Engineer: The target is Peptidase M23 from Micromonosporaceae, possibly a single domain of it.

Target sequence: MVAATLLPAGPAQAIDDNCGEQNGHCIYWGQNYNGSHSNVVESVPNYPTSGSTPYTFRSSGSGQGQRIGNNNGSNRNYLQRCRIRLWYNPNYSGPNVVLAQYGDPGWQRRGSELGSLLNNIRSSDEEICYAD

Starting binder sequence: MLTKDDFIRRGVLTEAEAARVEELAAKMGNPEMAFGENSDGPYDLERLSPAERVEFHAIQNKIQRARREARAAR

Predicted starting complex, target first:
């Protein structure tokens, strides 16, 4: 019997295309929230830039099916009580930015101005909520 | 709201994982946030090494999955 190498239910269940659930952060292929998007509902220690990965843009639009790693045009945090931090390197290290929480002043503008993290994320975390 | 004992009882976390996530939360300055208490309190992720951050978030992902599943079942 061949040992099955079917993808486990883990990372694929941690990503969908439903930003309306407000249970994660959304990553867009294009700047200013344009193009295909995915909703990421857990901390991700590695967005691969090659090989097979569930971390791809899923909704209809430009960039659909492309890998997210180092290919993000804009990101916004739909969580109201938790910060999302975007990281340049895998495993939550290196240059990073914090996305404003949903409903905070400048929430949409801050997610469209990623600076050095534009097209340069390899991990993201949902930090335990400390602010409100 | 699910508690530490609920996560252990349901097999979401082992006792070792529950103790570990508390230890890491304490190192960040907020031991109670491990299971959602005092979530508005201060903490400092930078006090964890990168390896510790991976470990902390892996356990937190298990917790958050269980909370999402519990909400969906209501």
């Amino acid at each position: 019997m061949v040992a099955a190498t079917l993808l486990p239910a883990g990372p694929a269940q941690a990503i969908d295309d439903n930003c309306g659930e407000q249970n994660g952060h959304c990553i867009y292929w294009g700047q200013n929230y344009n193009g295909s998007h995915s909703n990421v509902v857990e901390s991700v220690p590695n967005y691969p830039t090659s090989g097979s990965t569930p971390y791809t843009f899923r909704s209809s639009g430009s960039g659909q099916g492309q890998r997210i790693g180092n290919n993000n045009g804009s990101n916004r945090n739909y969580l109201q009580r938790c910060r999302i931090r975007l990281w340049y390197n895998p495993n939550y290290s290196g240059p990073n930015v914090v996305l404003a929480q949903y409903g905070d002043p400048g929430w949409q503008r801050r997610g469209s101005e990623l600076g050095s993290l534009l097209n340069n994320i390899r991990s993201s975390d949902e930090e335990i909520c400390y602010a409100d | 709201m699910l508690t530490k004992d609920d996560f252990i009882r349901r097999g979401v976390l082992t006792e070792a994982e529950a103790a570990r996530v508390e230890e890491l939360a304490a190192k960040m300055g907020n031991p109670e946030m491990a299971f959602g208490e005092n979530s508005d309190g201060p903490y400092d992720l930078e006090r964890l090494s990168p390896a510790e951050r991976v470990e902390f978030h892996a356990i937190q992902n298990k917790i958050q999955r269980a909370r999402r599943e519990a909400r969906a079942a209501r």

Analyst: Every structure and every verdict on binding here comes from computation, not from a laboratory measurement.

Engineer: Please excuse the basic question, but what does leucine in place of Tyr43 do to predicted affinity for the target?

Analyst: Tyr43 sits in the binder's loop between helices 3 and 4. In the parent it hydrogen-bonds to the target's Glu127 and lies against Glu127 and Ile128. The substitution is predicted to reduce affinity, by a plain margin, so tyrosine stays. The model finds no placement of the variant it can trust, so new contacts can't be described. Leucine is greasy but has neither the aromatic ring nor the hydroxyl, which may be why it falls short.

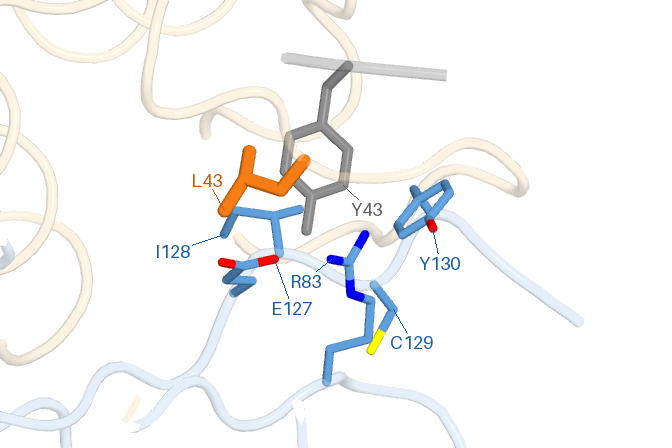
Leucine in place of Tyr43, laid onto the earlier design's pose, with the old side chain gray, the new one orange, and target residues Arg83, Glu127, Ile128, Cys129 and Tyr130 blue. Each close-up shows one of several predicted models, with close polar atoms joined by dashes; some don't hold up in repeat predictions, and the text doesn't count them.

Engineer: Does a pair of substitutions on helix 4, alanine in place of Asn61 and tyrosine in place of Arg65, improve predicted binding?

Analyst: Asn61 rests on the target's Glu42 and Ser43, and its side chain hydrogen-bonds to the backbone of Ser43. Arg65 forms a salt bridge with Glu42. The prediction is no: the pair makes binding far worse, and the parent is unchanged. Again there is no reliable pose to read. Alanine's side chain can't hydrogen-bond and tyrosine lacks arginine's positive charge, so both losses could contribute, but the round can't separate them.

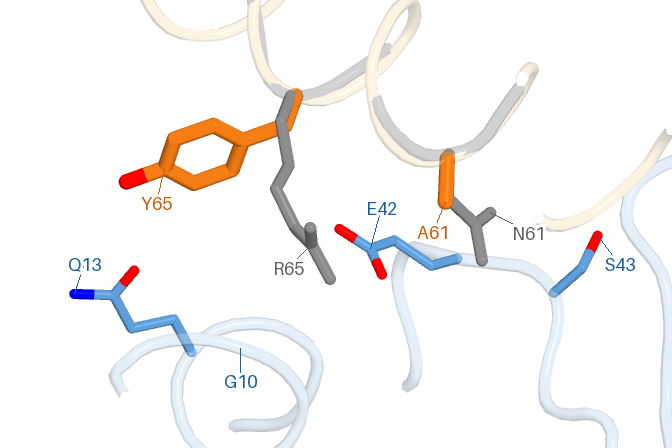
Alanine in place of Asn61 and tyrosine in place of Arg65, laid onto the earlier design's pose, with target residues Gly10, Gln13, Glu42 and Ser43.

Engineer: How does the variant with alanine in place of Met33 stack up against the parent on predicted binding?

Analyst: Met33, on helix 3, lies against the target's Ile128. The variant is predicted to be ahead, so Ala33 is carried forward. Alanine itself has no lasting contact with the target, but the whole pose shifts. Gly36 gains a backbone-to-backbone hydrogen bond with Ala131, Ser39 meets Tyr130, and Gln64 meets Cys129. In exchange, Tyr43 loses its hydrogen bond to Glu127, Val54 leaves Tyr92, and Arg68 gives up its salt bridge with Glu42. Perhaps the smaller side chain lets the binder settle differently, with the new contacts outweighing the lost ones.

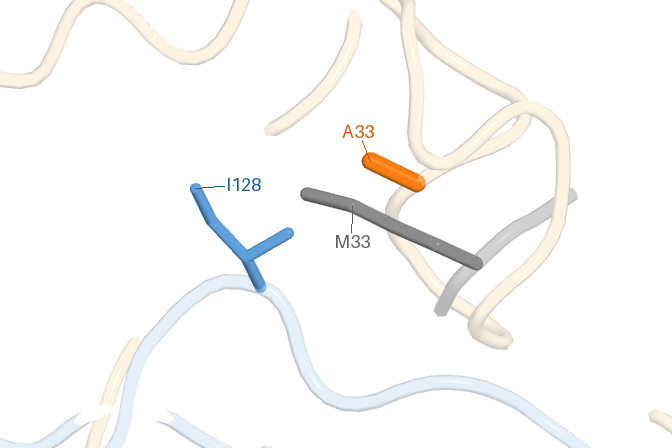
Alanine in place of Met33, with target residue Ile128.

Engineer: With Ala33 in the parent, is there a predicted gain, loss or no change from histidine in place of Leu45 together with leucine in place of Arg74?

Analyst: Both are loop residues with only slight contacts: Leu45 with the target's Trp87, Asp125 and Glu127, and Arg74 with Asp132. The prediction is no real change, so neither substitution is kept. His45 now sits against Glu127, while Leu74 touches nothing steadily. The pose shifts too: Val54 regains Tyr92, but Gln64 loses Cys129 and Arg68 loses a salt bridge with Glu126. These gains and losses may simply offset one another.

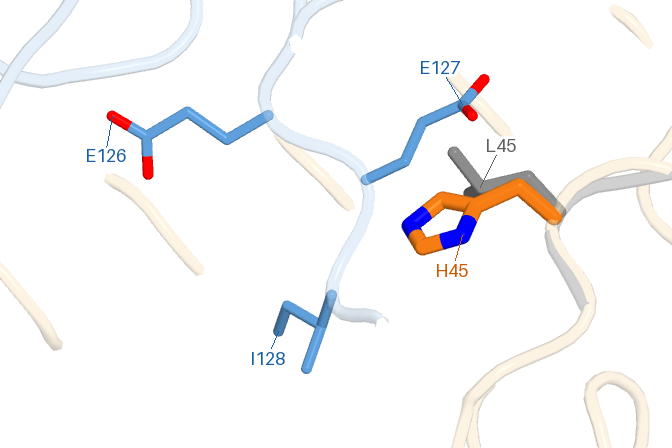
Histidine in place of Leu45, with the old binder laid onto the new pose and target residues Glu126, Glu127 and Ile128.

Engineer: Evaluate asparagine in place of Tyr43: better binder, worse binder, or equivalent?

Analyst: In the current parent Tyr43 no longer hydrogen-bonds to Glu127, but it still lies against Glu127 and Ile128. Asparagine is predicted to be a far worse binder, and tyrosine stays. Asn43 keeps Ile128 and loses Glu127. Elsewhere the changes match the previous round: Val54 gains Tyr92, Gln64 loses Cys129, and Arg68 loses its salt bridge with Glu126. That round came out level, so those shifts alone are a poor explanation. The more likely cause is the loss of tyrosine's large aromatic surface.

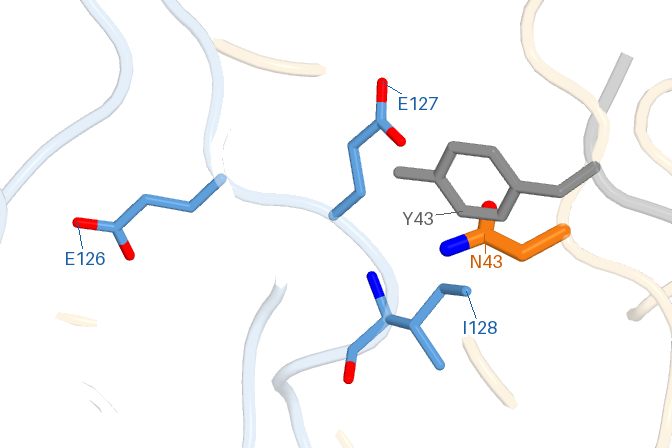
Asparagine in place of Tyr43, with target residues Glu126, Glu127 and Ile128.

Engineer: Would ordering histidine in place of Gln64 give me a better binder than I have now?

Analyst: Gln64, on helix 4, lies against the target's Cys129. The prediction is yes, a better binder, and His64 joins the parent. Histidine keeps the Cys129 contact and adds a hydrogen bond to Glu126. A polar side chain that can pair with an acidic residue plausibly suits this spot.

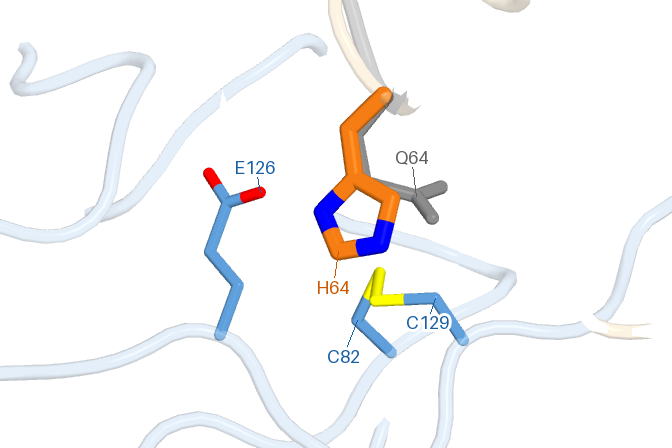
Histidine in place of Gln64, with target residues Cys82, Glu126 and Cys129.

Engineer: What do alanine in place of Ser39 and leucine in place of Pro50, made together, do to predicted affinity?

Analyst: Ser39, in the loop, rests on the target's Tyr130. Pro50, on helix 4, only grazes Asn91. Together the substitutions are predicted to raise affinity, and both are carried forward. Ala39 still rests on Tyr130, and Leu50 makes light contact with Asn91 and Ser93. So small a change in contacts doesn't really explain the gain, and nothing shows which substitution matters more.

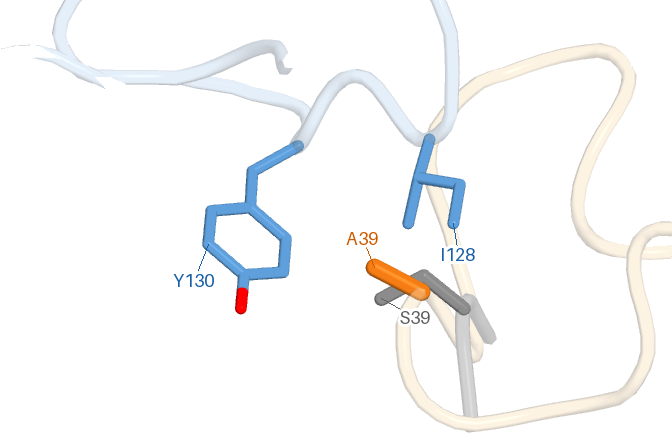
Alanine in place of Ser39, with target residues Ile128 and Tyr130.

Engineer: Does asparagine in place of His64, combined with glutamine in place of Arg67, improve predicted binding?

Analyst: His64 hydrogen-bonds to the target's Glu126 and lies against Cys129; Arg67, also on helix 4, lies against Ala131. The prediction is yes, and both substitutions enter the parent. Asn64 keeps both of histidine's contacts, while Gln67 touches Ala131 only lightly. Nearby, Arg68 trades Val41 for Leu79 and forms a salt bridge with Glu126. Val54 loses Pro45, and His57 loses a hydrogen bond to Ser43. The new charge pairing at Glu126 may help, though the credit can't be divided between the two substitutions.

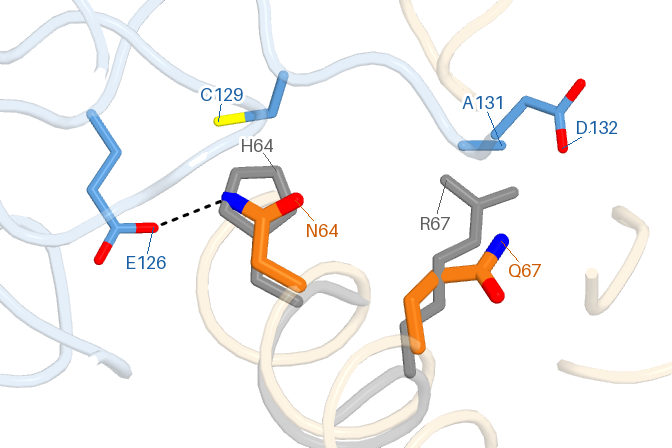
Asparagine in place of His64 and glutamine in place of Arg67, with target residues Glu126, Cys129, Ala131 and Asp132.

Engineer: How does leucine in place of Phe35 stack up against this parent?

Analyst: Phe35, on helix 3, has only a slight contact with the target's Ala131. The variant is predicted to be far behind, so phenylalanine stays. Leu35 has the same slight contact, so the interface doesn't account for the drop. Phenylalanine may instead help hold the binder's own shape, but that is a guess.

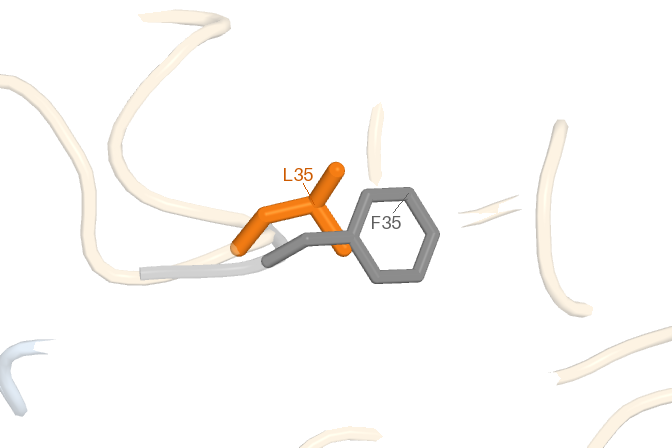
Leucine in place of Phe35, with no target residue close enough to be drawn.

Engineer: Gain, loss or no change from methionine in place of Gln67?

Analyst: Gln67 lightly touches the target's Ala131. The model predicts a loss, plain but not drastic, and glutamine stays. Met67 actually makes fuller contact with Ala131, so the contacts don't explain the result. More touching at one position needn't mean better predicted binding.

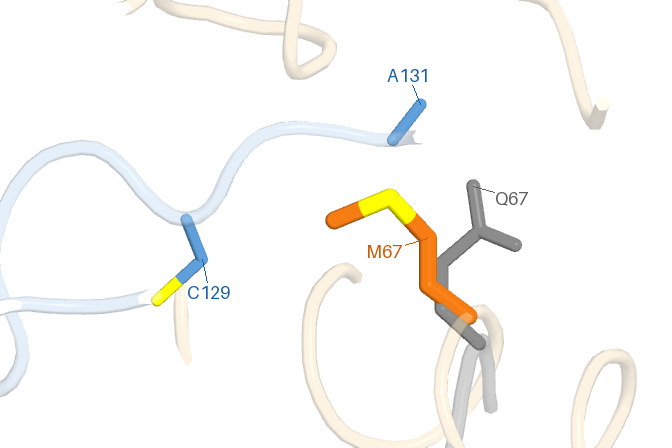
Methionine in place of Gln67, with target residues Cys129 and Ala131.

Engineer: Evaluate arginine in place of Tyr43 with valine in place of Asn64: better, worse or equivalent?

Analyst: Tyr43 lies against the target's Glu127 and Ile128; Asn64 hydrogen-bonds to Glu126 and lies against Cys129. The pair is predicted to be a far worse binder, and neither change is kept. Arg43 gains a salt bridge with Asp125 and keeps Glu127, but loses Ile128. Val64 is left with a faint contact with Glu126. Elsewhere, Gln60 picks up Ile128 and Arg71 loses Arg81. The new salt bridge evidently doesn't compensate, perhaps because the aromatic ring at 43 and the polar group at 64 both disappear.

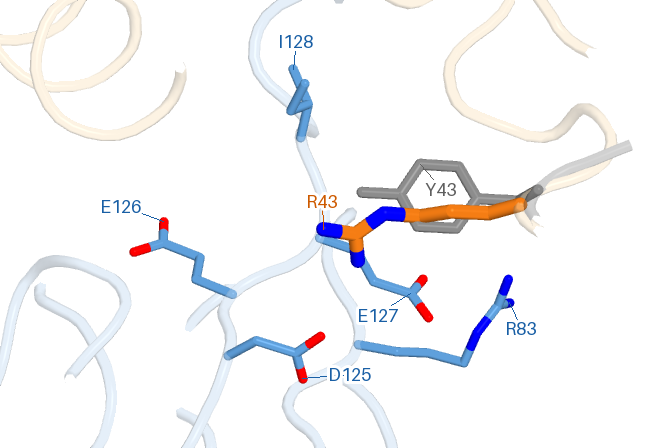
Arginine in place of Tyr43, with target residues Arg83, Asp125, Glu126, Glu127 and Ile128.

Engineer: Would ordering glutamine in place of Arg53 plus aspartate in place of Asn61 give me a better binder?

Analyst: Both sit on helix 4. Arg53's side chain hydrogen-bonds to the backbone of the target's Tyr92 and lies against that residue. Asn61 does much the same at Ser43, while also touching Glu42. The prediction is no, a far worse binder, so the parent stands. The model offers no dependable pose for the variant. One likely problem is that aspartate brings a negative charge close to Glu42, though the loss of Arg53 could matter as well.

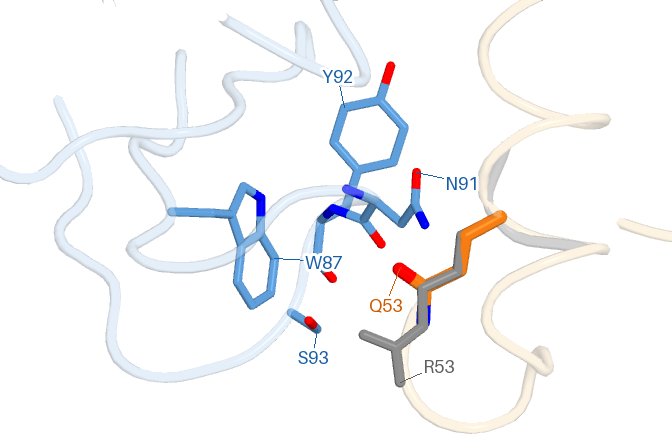
Glutamine in place of Arg53, laid onto the earlier design's pose, with target residues Trp87, Asn91, Tyr92 and Ser93.

Engineer: What does valine in place of Gly36 do to predicted affinity?

Analyst: Gly36, in the loop just after helix 3, shares a backbone-to-backbone hydrogen bond with the target's Ala131. Valine is predicted to reduce affinity greatly, and glycine stays. Val36 has no steady contact, and three others vanish: Ala39 with Tyr130, Asn64 with Cys129, and Arg68 with Leu79. Valine's added bulk probably prevents the close approach that glycine allows.

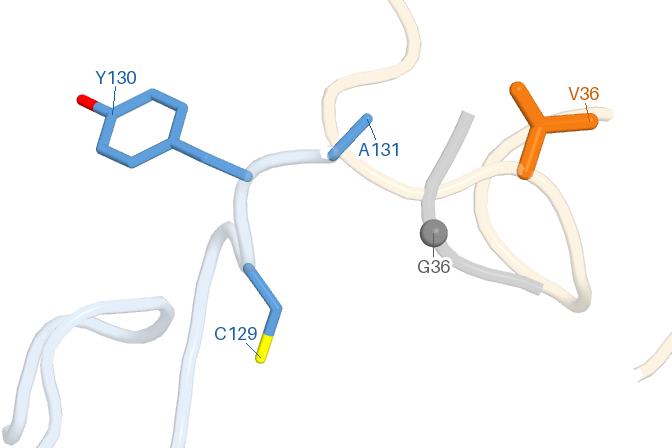
Valine in place of Gly36, with target residues Cys129, Tyr130 and Ala131.

Engineer: Does alanine in place of Phe35 improve predicted binding?

Analyst: Phe35 has just that slight contact with the target's Ala131. The prediction is no; binding becomes far worse, and phenylalanine is kept. Ala35 makes no lasting contact, and the pose shifts. Gly36 loses its backbone hydrogen bond with Ala131, Ala39 loses Tyr130, and Asn64 loses Cys129. The large aromatic side chain may support the neighboring loop, which would also fit the poor showing of leucine here.

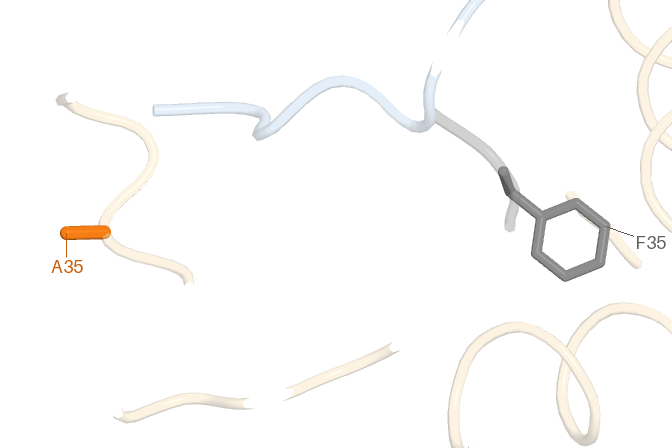
Alanine in place of Phe35, with the old binder laid onto the new pose and no target residue close enough to be drawn.

Engineer: How does a variant with leucine in place of Arg53 and tryptophan in place of Val54 stack up?

Analyst: Arg53 holds the target's Tyr92 through a hydrogen bond to its backbone and by contact; Val54 lies against Asn91. The variant is predicted to be far behind, and the parent is unchanged. No trustworthy pose emerges. Leucine can't make arginine's hydrogen bond, and tryptophan is much bulkier than valine; either could be responsible.

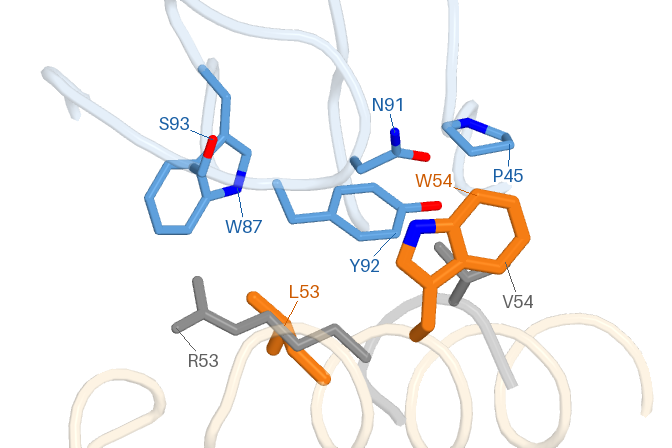
Leucine in place of Arg53 and tryptophan in place of Val54, with target residues Pro45, Trp87, Asn91, Tyr92 and Ser93.

Engineer: Gain, loss or no change from lysine in place of Arg53 with valine in place of Ile63?

Analyst: Arg53 has the Tyr92 contacts just described, and Ile63, also on helix 4, has no steady contact with the target. The model predicts a loss, milder than in the other two rounds at Arg53, and neither substitution is kept. Lys53 keeps both the hydrogen bond to the backbone of Tyr92 and the contact with that residue. The listed contacts therefore don't explain the loss, and Val63 can't be ruled out as a cause.

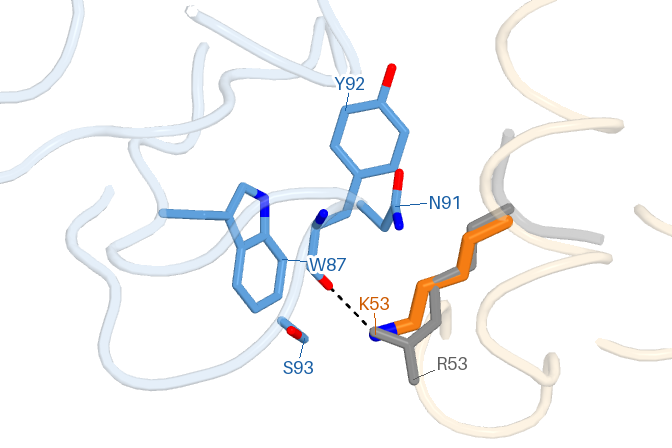
Lysine in place of Arg53, with target residues Trp87, Asn91, Tyr92 and Ser93.

Engineer: Which design finishes best?

Analyst: The one that combines Ala33, Ala39, Leu50, Asn64 and Gln67. It is predicted to be far better than the starting design.

Final binder sequence: MLTKDDFIRRGVLTEAEAARVEELAAKMGNPEAAFGENADGPYDLERLSLAERVEFHAIQNKINRAQREARAAR

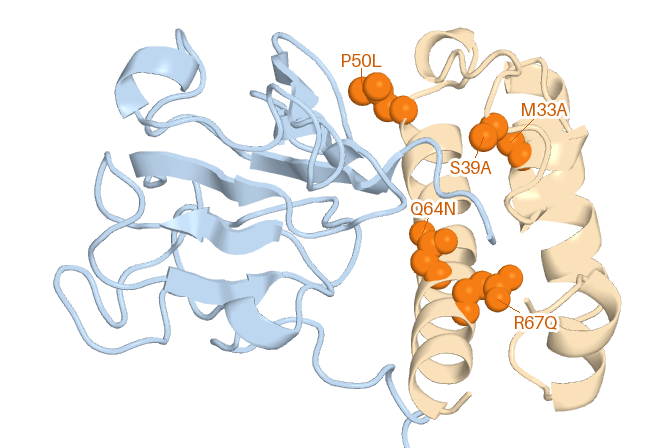
The whole final complex, with the target pale blue, the binder pale orange, and the side chains that differ from the start shown as orange spheres.

Engineer: So what does this target want from a binder?

Analyst: The predictions favor polar and positively charged side chains on helix 4, facing the target's acidic residues and exposed backbone. Arg65 pairs with Glu42 and Arg68 with Glu126, while Asn61 reaches the backbone of Ser43 and His57 hydrogen-bonds to Asp125. Position 64 favors a side chain that can hydrogen-bond to Glu126: histidine improves on glutamine, and asparagine holds the same contacts. Arginine looks best at 53, though every alternative there was tested alongside a second change.

Next to helix 4, the loop wants a close fit. Keep glycine at 36, where valine fails, and tyrosine at 43, where leucine and asparagine each fall short alone and arginine fails in a pair. A small residue at 39 is compatible with Tyr130. On helix 3, alanine at 33 is favored over methionine, and phenylalanine at 35 matters despite barely meeting the target.

Avoid bulk at 36, and be wary of negative charge near Glu42, although that warning rests on a paired substitution. Don't chase contact for its own sake either: methionine at 67 touches more of the target than glutamine and is still predicted to bind less well.